Nanobody edits against a putative Bacteriovorax lipoprotein

The surface covered by this nanobody was made up of several strands of the target, a short helical stretch and the loops beside them. The target was a putative lipoprotein from an unclassified Bacteriovorax, possibly just one domain of it. All structures and effects described here are predictions from a structural model, plausible but never checked by experiment.

Target sequence: MKRILKTALLALLFTQTQAATMIVTGACSKKPLFKQSVKIAAMSAGDFSVKVFDQYKIPYDGSTNHMSSIFNSATGLDAMEVLSDTEMRSHGWCFSINGVLADVYPHEVQIKDSDVVHWFYGYAYYNAGEWTGMCAPTFEIAPDQFCE

Starting nanobody (VHH) sequence: QVQLVESGGGLVQAGGSLRLSCAASGRTDSIEVIGWFRQAPGKEREIVGAISWSGERTYYADSVRGRVTISRDYAQNTVYLQMNSLKPEDTAVYYCAAEVDTIFINFFDPDGYDYWGQGTQVTVSS

Predicted complex (target, then binder):
């Protein structure tokens, strides 16, 4: 009787409420701009992102399908870092789920409690008709255009 | 889905002016950038200029810098290309195009634009 009660009580003490986590990492530092956990029903990553951004009053420009700006990041032509007549880095918001880079729109992937959705500012490199790299973290170069 | 319709092309004498219009409809909230391109006979399509959908930033190719202005009418979802001091080498079919819901904008590359208008002919005589 006492051993069974101790085991049950220990199990209750170690149960954790699972929640989905949102992380946002900007252009200038690997330290997140935002990290919060929110308990949810199953929903898309896009719905989760809009829900969290609205709930925490995070400034963003976008929808459940696409984020053009988070935390007042550069948009449109200002998200292009022109390096020469033929070279540039194009920057934008990429996302991963549980450390795996997404290759679909945010509304096309479902998440649940215990999942981690990580929005991060990333870039692709372009030179003379050729793209290389995709969603390399912008903070690894921390370019003056976004970080001074 | 986005639809783009150009208008305002025509015949104009060298030194003259012309304003092209690009009317956008459909999912216009998905637009990131509107680009203006032109294609002369026997040549590849080339950038003329671009505008962020917000209207706050513009780009102009060196060949037209100082002679063109791109602007947006927010109420009508229309982008204008005002061309002044026109030269015979400006003769081309002019196209507007939209990049929509894209992570990596590249206003130089026509292949990055998802939607295109039908084109409007500009002919500069003399």
């Amino acid at each position: 009787m006492k051993r069974i009660l101790k085991t049950a009580l220990l199990a209750l003490l170690f149960t954790q409420t699972q929640a989905a986590t949102m992380i946002v990492t900007g252009a200038c530092s690997k330290k997140p701009l935002f990290k919060q956990s929110v308990k949810i029903a199953a929903m898309s990553a896009g719905d989760f992102s809009v829900k969290v951004f609205d709930q925490y009053k995070i400034p963003y420009d976008g929808s459940t399908n696409h984020m053009s700006s988070i935390f007042n990041s550069a948009t449109g032509l200002d998200a292009m870092e022109v390096l020469s007549d033929t070279e540039m880095r194009s920057h934008g918001w990429c996302f991963s789920i549980n450390g795996v880079l997404a290759d679909v729109y945010p509304h096309e992937v479902q998440i649940k409690d215990s999942d981690v959705v990580h929005w991060f500012y990333g870039y692709a490199y372009y030179n003379a008709g050729e793209w290389t790299g995709m969603c390399a973290p912008t903070f690894e170069i921390a370019p003056d255009q976004f970080c001074e | 889905q986005v639809q783009l319709v150009e208008s305002g092309g025509g015949l104009v004498q060298a030194g003259g002016s012309l304003r092209l219009s690009c009317a956008a409809s459909g999912r216009t909230d998905s637009i990131e950038v509107i680009g203006w391109f032109r294609q002369a006979p026997g040549k590849e399509r080339e950038i003329v200029g671009a505008i962020s959908w917000s209207g706050e930033r513009t780009y102009y190719a060196d060949s037209v810098r100082g002679r063109v202005t791109i602007s947006r009418d927010y109420a009508q979802n229309t982008v204008y290309l005002q061309m002044n001091s026109l030269k015979p080498e400006d003769t081309a079919v002019y196209y507007c195009a939209a990049e929509v819901d894209t992570i990596f904008i590249n206003f130089f590359d026509p292949d990055g634009y998802d939607y295109w208008g039908q084109g409007t002919q500009v002919t500069v005589s003399s």

Residues are numbered sequentially along each chain, without an antibody numbering scheme. Every edit was made in the binder, and each variant was compared with the current lead, which at first was the starting design.

Variant 1. Once S52->F was in the sequence, predicted affinity was much lower. In CDR2, the binder's S52 had formed a hydrogen bond to the backbone of target L77, in the helical stretch. With phenylalanine there, the model could not place the binder reliably. The ring has no hydroxyl to make that bond and was probably too bulky for a position so near the target's main chain. S52 was kept.

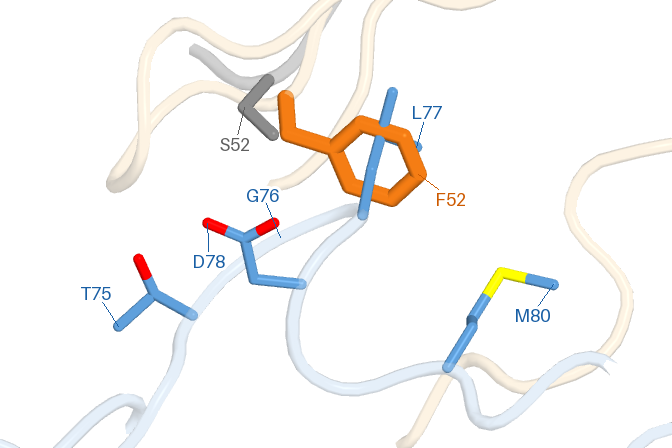
S52->F laid onto the earlier design's pose near target G76, L77 and D78, with the old side chain in gray, the new one in orange and target residues in blue. Throughout, dashed lines are the polar contacts of just the one model drawn; the discussion ignores those that don't recur across predictions.

Variant 2. When the binder carried I103->K, its predicted affinity for the target fell. I103, in CDR3, had rested against target G92, and the lysine variant had no dependable bound structure. Glycine leaves the face of a strand exposed, and a nonpolar side chain can cover it without the cost of taking a charge out of water. That may explain the preference for isoleucine, which stayed.

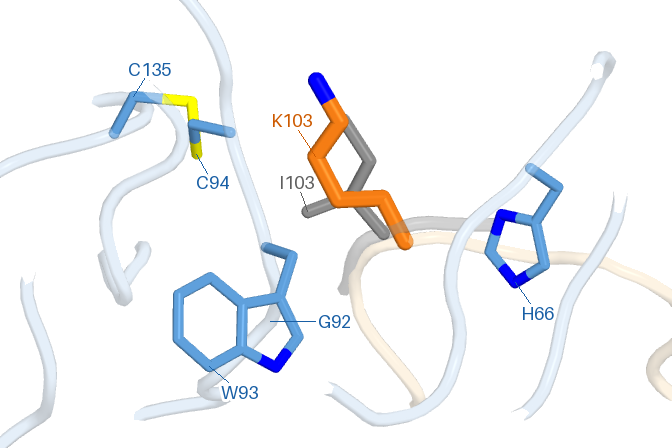
I103->K with target H66, G92, W93, C94 and C135.

Variant 3. Predicted affinity after R57->N was about the same. R57, in CDR2, had packed against target L77 and D78 and formed a salt bridge with D78. Asparagine kept the packing and replaced the salt bridge with a hydrogen bond, while binder F108 gained contact with target Y126. A neutral polar partner therefore seemed to serve D78 about as well as a charged one. The current lead retained arginine.

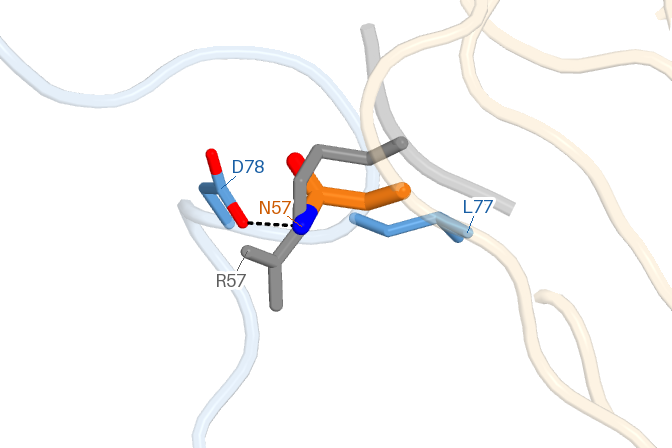
R57->N beside target L77 and D78.

Variant 4. Taken on its own, S52->M appeared to disfavor binding in the model. The serine's hydrogen bond to the backbone of target L77 was no longer possible, and the binder's position became uncertain. Methionine is more flexible than phenylalanine, but it too is larger than serine and lacks a hydroxyl. Together the two variants suggested that this spot suited a small polar side chain, and serine remained.

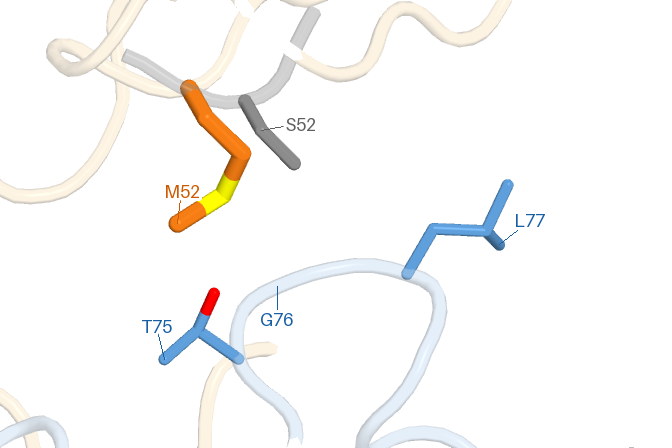
S52->M with target T75, G76 and L77.

Variant 5. With F107->Y in the sequence, predicted affinity was higher. This CDR3 ring lay against target L77 and M80 both before and after the edit. Elsewhere, binder F108 gained contact with target Y126, and binder F104 lost contact with target G122. Tyrosine preserves the aromatic face that suits leucine and methionine, but its hydroxyl had no evident partner, so the contacts did not clearly explain the gain. The variant became the current lead.

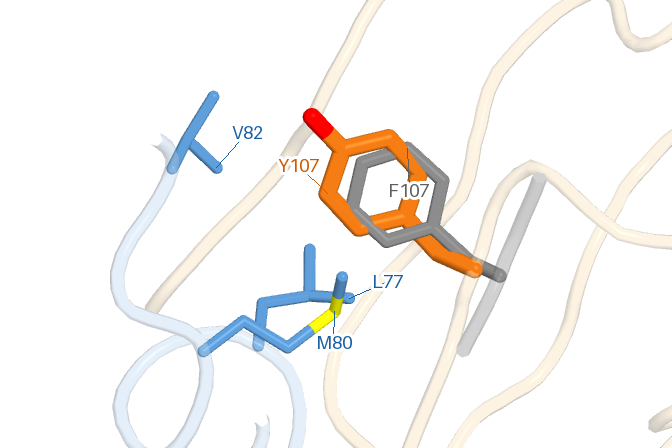
F107->Y with target L77, M80 and V82.

Variant 6. When the binder carried F104->L, its computed affinity fell sharply. F104, in CDR3, had sat in a pocket formed by target S90, H91, C94, Y123, A124, W131, M134 and C135. With leucine, no trustworthy complex emerged. Leucine is also hydrophobic, but it is smaller and lacks a flat ring, so it probably could not fill a pocket lined with aromatic and sulfur-containing residues. F104 stayed.

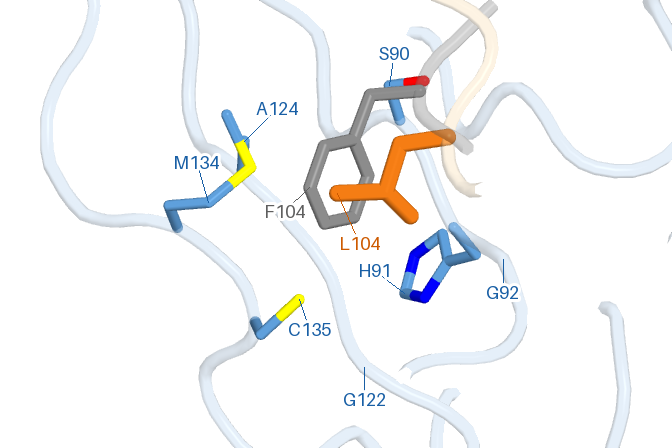
F104->L among target S90, H91, G122, A124, M134 and C135.

Variant 7. Predicted affinity after S54->R was greatly improved. S54, in CDR2, had made no lasting contact with the target. Arginine reached target D61, packing against it and forming a salt bridge, and binder F104 regained its contact with target G122. The long, positive side chain probably helped by engaging an acidic residue that serine was too short to reach. This variant, which also carried Y107, became the current lead.

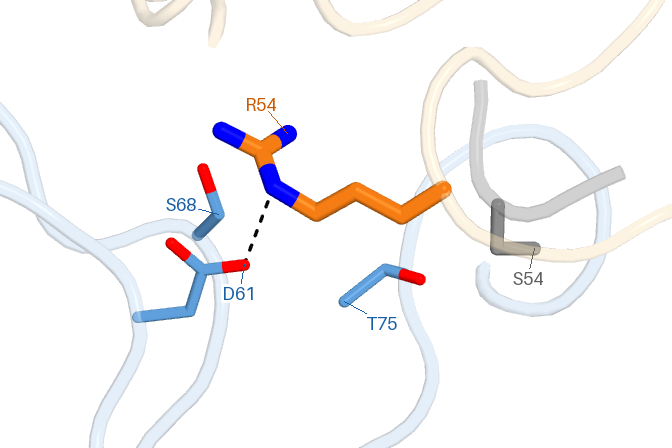
S54->R with target D61, S68 and T75.

Variant 8. By itself, I105->Q appeared to disfavor binding in the model. I105, in CDR3, had packed against target G76 and M80 while its backbone formed a hydrogen bond with target S90. Glutamine kept the backbone bond but lost the packing, and binder V33 also lost contact with G76. The long polar side chain may have fitted poorly here and disturbed its surroundings, although the contacts could not establish the cause. Isoleucine was retained.

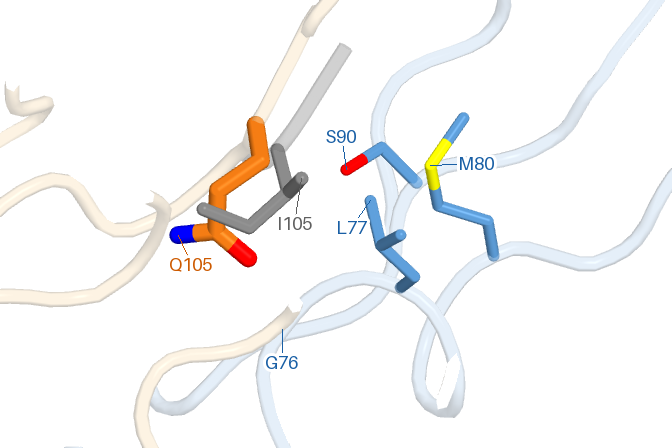
I105->Q with target G76, L77, M80 and S90.

Variant 9. Once F104->Y was in place, predicted affinity was much lower. Tyrosine still lay against target S90, Y123, A124 and W131, and it made a hydrogen bond to the backbone of C135. However, it no longer packed against H91, C94, G122, M134 or C135, and binder I103 took up contact with C94. The pocket apparently could not accept a hydroxyl without displacing the ring, and the new bond did not make up for the poorer fit. The current lead kept phenylalanine.

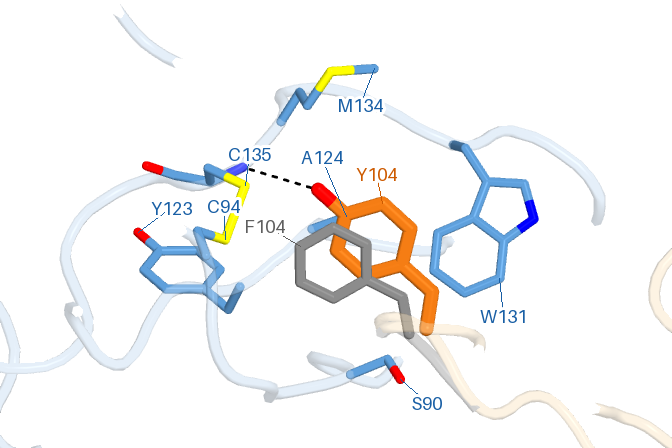
F104->Y among target S90, C94, Y123, A124, W131, M134 and C135.

Variant 10. When F104->L was made again, now in the lead containing R54, predicted affinity fell steeply. Phenylalanine had filled the same pocket, this time touching target G122 as well, whereas leucine again left the binding arrangement unresolved. The added salt bridge from CDR2 apparently could not compensate for losing the ring. The edit was not carried forward.

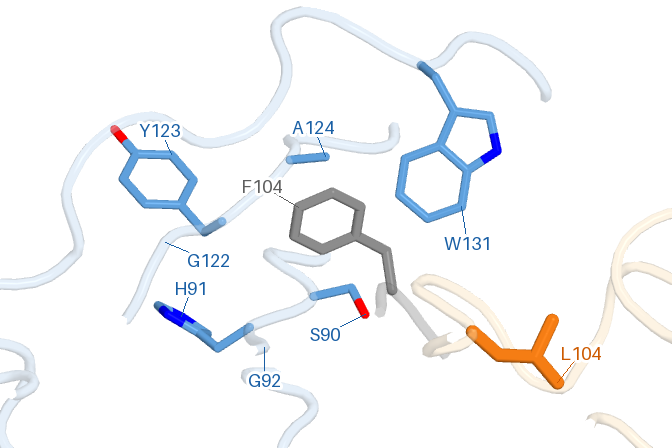
F104->L laid onto the earlier design's pose, with target S90, H91, G122, Y123, A124 and W131.

Variant 11. Predicted affinity after A50->M was reduced. Both alanine and methionine at this CDR2 position touched target L77, but other contacts shifted. Binder N106 gained a hydrogen bond to target Y126, and binder Y107 replaced I105 against target G76. Binder E32 lost its hydrogen bond to target H66, and F104 lost contact with target W131. The extra bulk may have nudged the binder enough to loosen F104 in its pocket. A50 was kept.

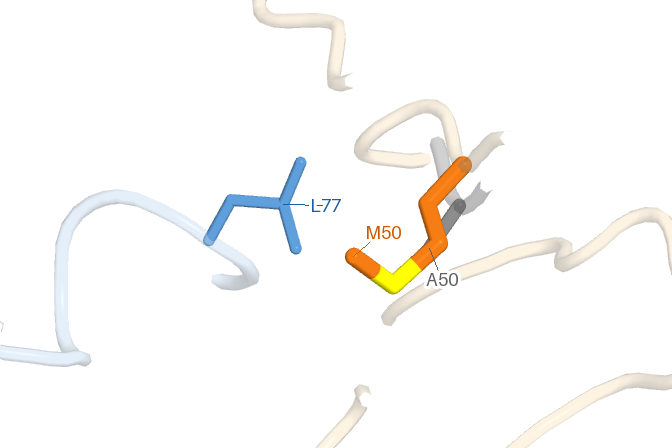
A50->M beside target L77.

Variant 12. Taken alone, I103->D appeared to disfavor binding strongly in the model. Isoleucine had covered target G92, and with aspartate the model found no convincing placement for the binder. A short, charged side chain would be costly to press against this strand without a partner. Since lysine had also scored below isoleucine, the position seemed to prefer a nonpolar group over either charge. I103 stayed.

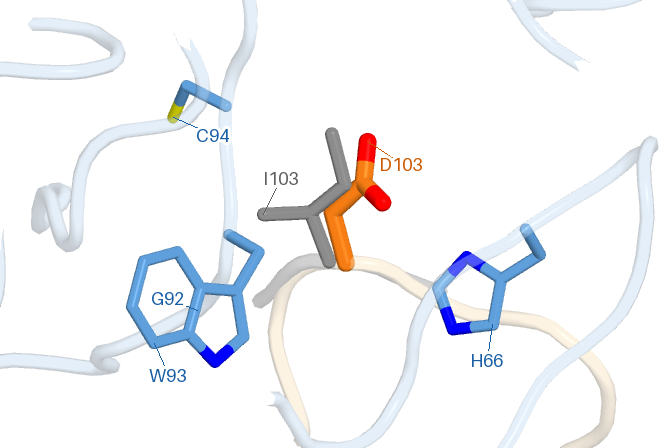
I103->D with target H66, G92, W93 and C94.

Variant 13. With D101->E in the sequence, predicted affinity was essentially unchanged. Both acids at this CDR3 position lay against target H66, and no other contacts changed. Glutamate keeps the charge and adds a methylene group, for which there seemed to be room but no benefit. The current lead retained aspartate.

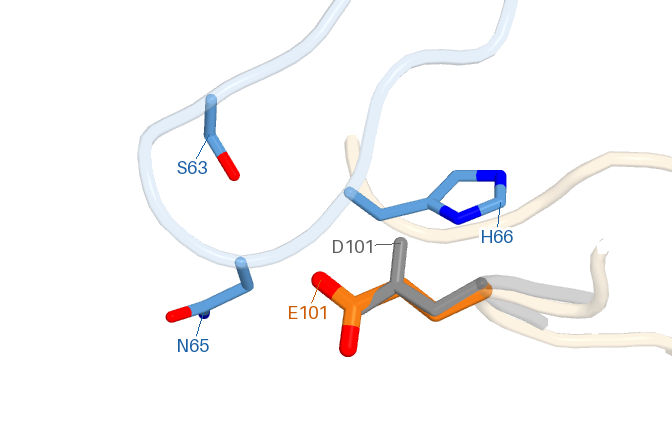
D101->E with target S63, N65 and H66.

Variant 14. When the binder carried I105->N, its predicted affinity held roughly steady. Like glutamine, asparagine kept the backbone hydrogen bond to target S90 and gave up the packing against G76 and M80. Binder F108 also lost contact with target Y126. The isoleucine's packing thus seemed dispensable, and glutamine's penalty more likely came from its length or its effect on V33 than from polarity alone. I105 remained.

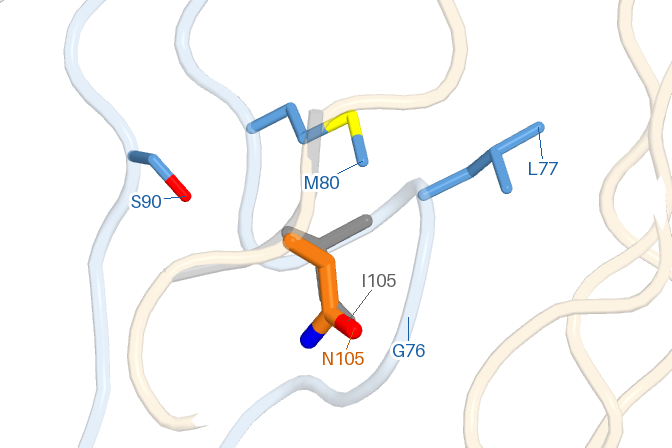
I105->N with target G76, L77, M80 and S90.

Variant 15. Computed affinity after T102->G was improved. Both threonine and glycine at this CDR3 position only grazed target H66, so the changes lay elsewhere. Binder D101 gained a backbone hydrogen bond to H66, while binder E32 lost its bond to that residue. Binder Y107 and F108 gained contact with target G76 and V82 respectively, and I105 moved off G76 and M80. Glycine permits backbone angles that threonine resists, and it probably let the loop settle into a better fit. The variant became the current lead.

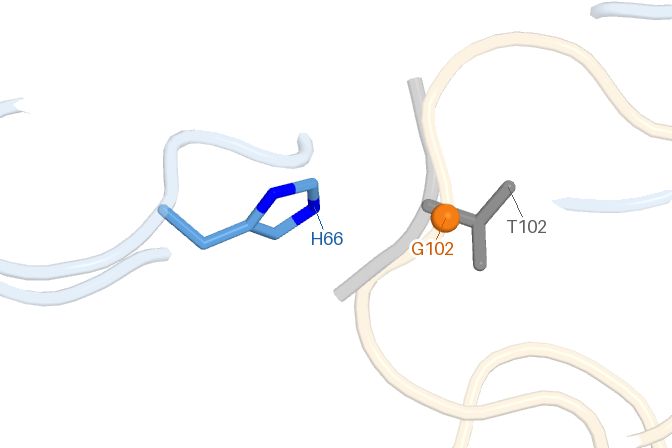
T102->G beside target H66.

Variant 16. On its own, I105->V appeared to be about binding-neutral in the model. In this lead, I105 held the target only through its backbone hydrogen bond to S90, which valine preserved. Binder R54 lost its packing against target D61 and binder D109 lost a hydrogen bond to target Y126, with no clear cost. The result fitted a position where the main chain mattered most. Isoleucine was kept.

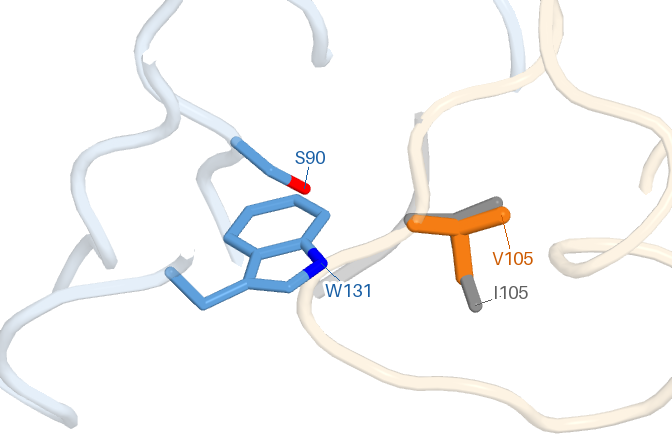
I105->V with target S90 and W131.

Variant 17. Once Y59->Q was in the sequence, predicted affinity was much lower. Y59, in CDR2, had only brushed target L77, whereas glutamine packed against both L77 and M80. Binder D109 lost its hydrogen bond to target Y126, but the previous variant had tolerated that loss, so the contacts did not explain the drop. A polar amide may have suited this nonpolar patch poorly, or the tyrosine may have supported neighboring binder residues. Y59 stayed.

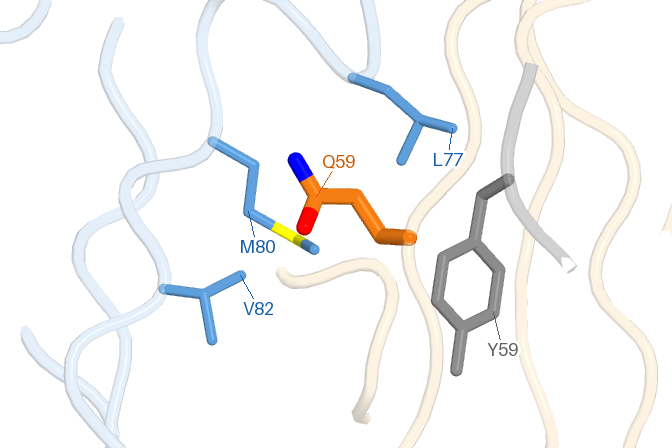
Y59->Q with target L77, M80 and V82.

The best design overall was variant 15, which differed from the start by S54->R + T102->G + F107->Y. It was predicted to bind far better than the starting design, and its interface was modelled with confidence.

Final sequence: QVQLVESGGGLVQAGGSLRLSCAASGRTDSIEVIGWFRQAPGKEREIVGAISWRGERTYYADSVRGRVTISRDYAQNTVYLQMNSLKPEDTAVYYCAAEVDGIFINYFDPDGYDYWGQGTQVTVSS

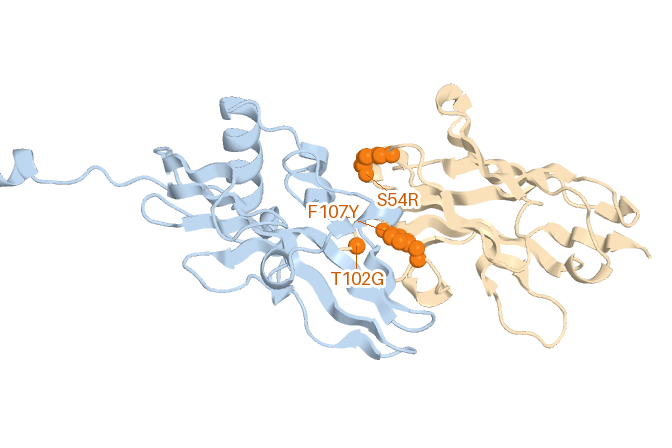
The whole final complex, with the target in pale blue, the binder in pale orange and the side chains that differ from the start as orange spheres.

Against this target, the predictions favored above all a phenylalanine at binder position 104, in the pocket around target Y123, W131 and M134. Both the smaller leucine and the hydroxyl-bearing tyrosine were heavily penalized there. Next to it, they favored nonpolar I103 over target G92 and a flexible glycine at 102. Binder position 105 contributed mainly a backbone bond to target S90 and accepted isoleucine, valine or asparagine, while 101 accepted either acid against target H66.

Around target L77 and M80, the predictions favored tyrosine at binder positions 107 and 59, a small residue at 50, and serine at 52 to bond with the target's backbone. The target's acidic residues were well served by arginine at 54, facing D61, and by arginine or asparagine at 57, facing D78. The R54 salt bridge was seen when the edit was introduced, though only packing against D61 was evident in the final model. The changes to avoid, by these predictions, were added bulk at 50 or 52, a charge at 103, glutamine at 59 or 105, and either tested replacement for F104.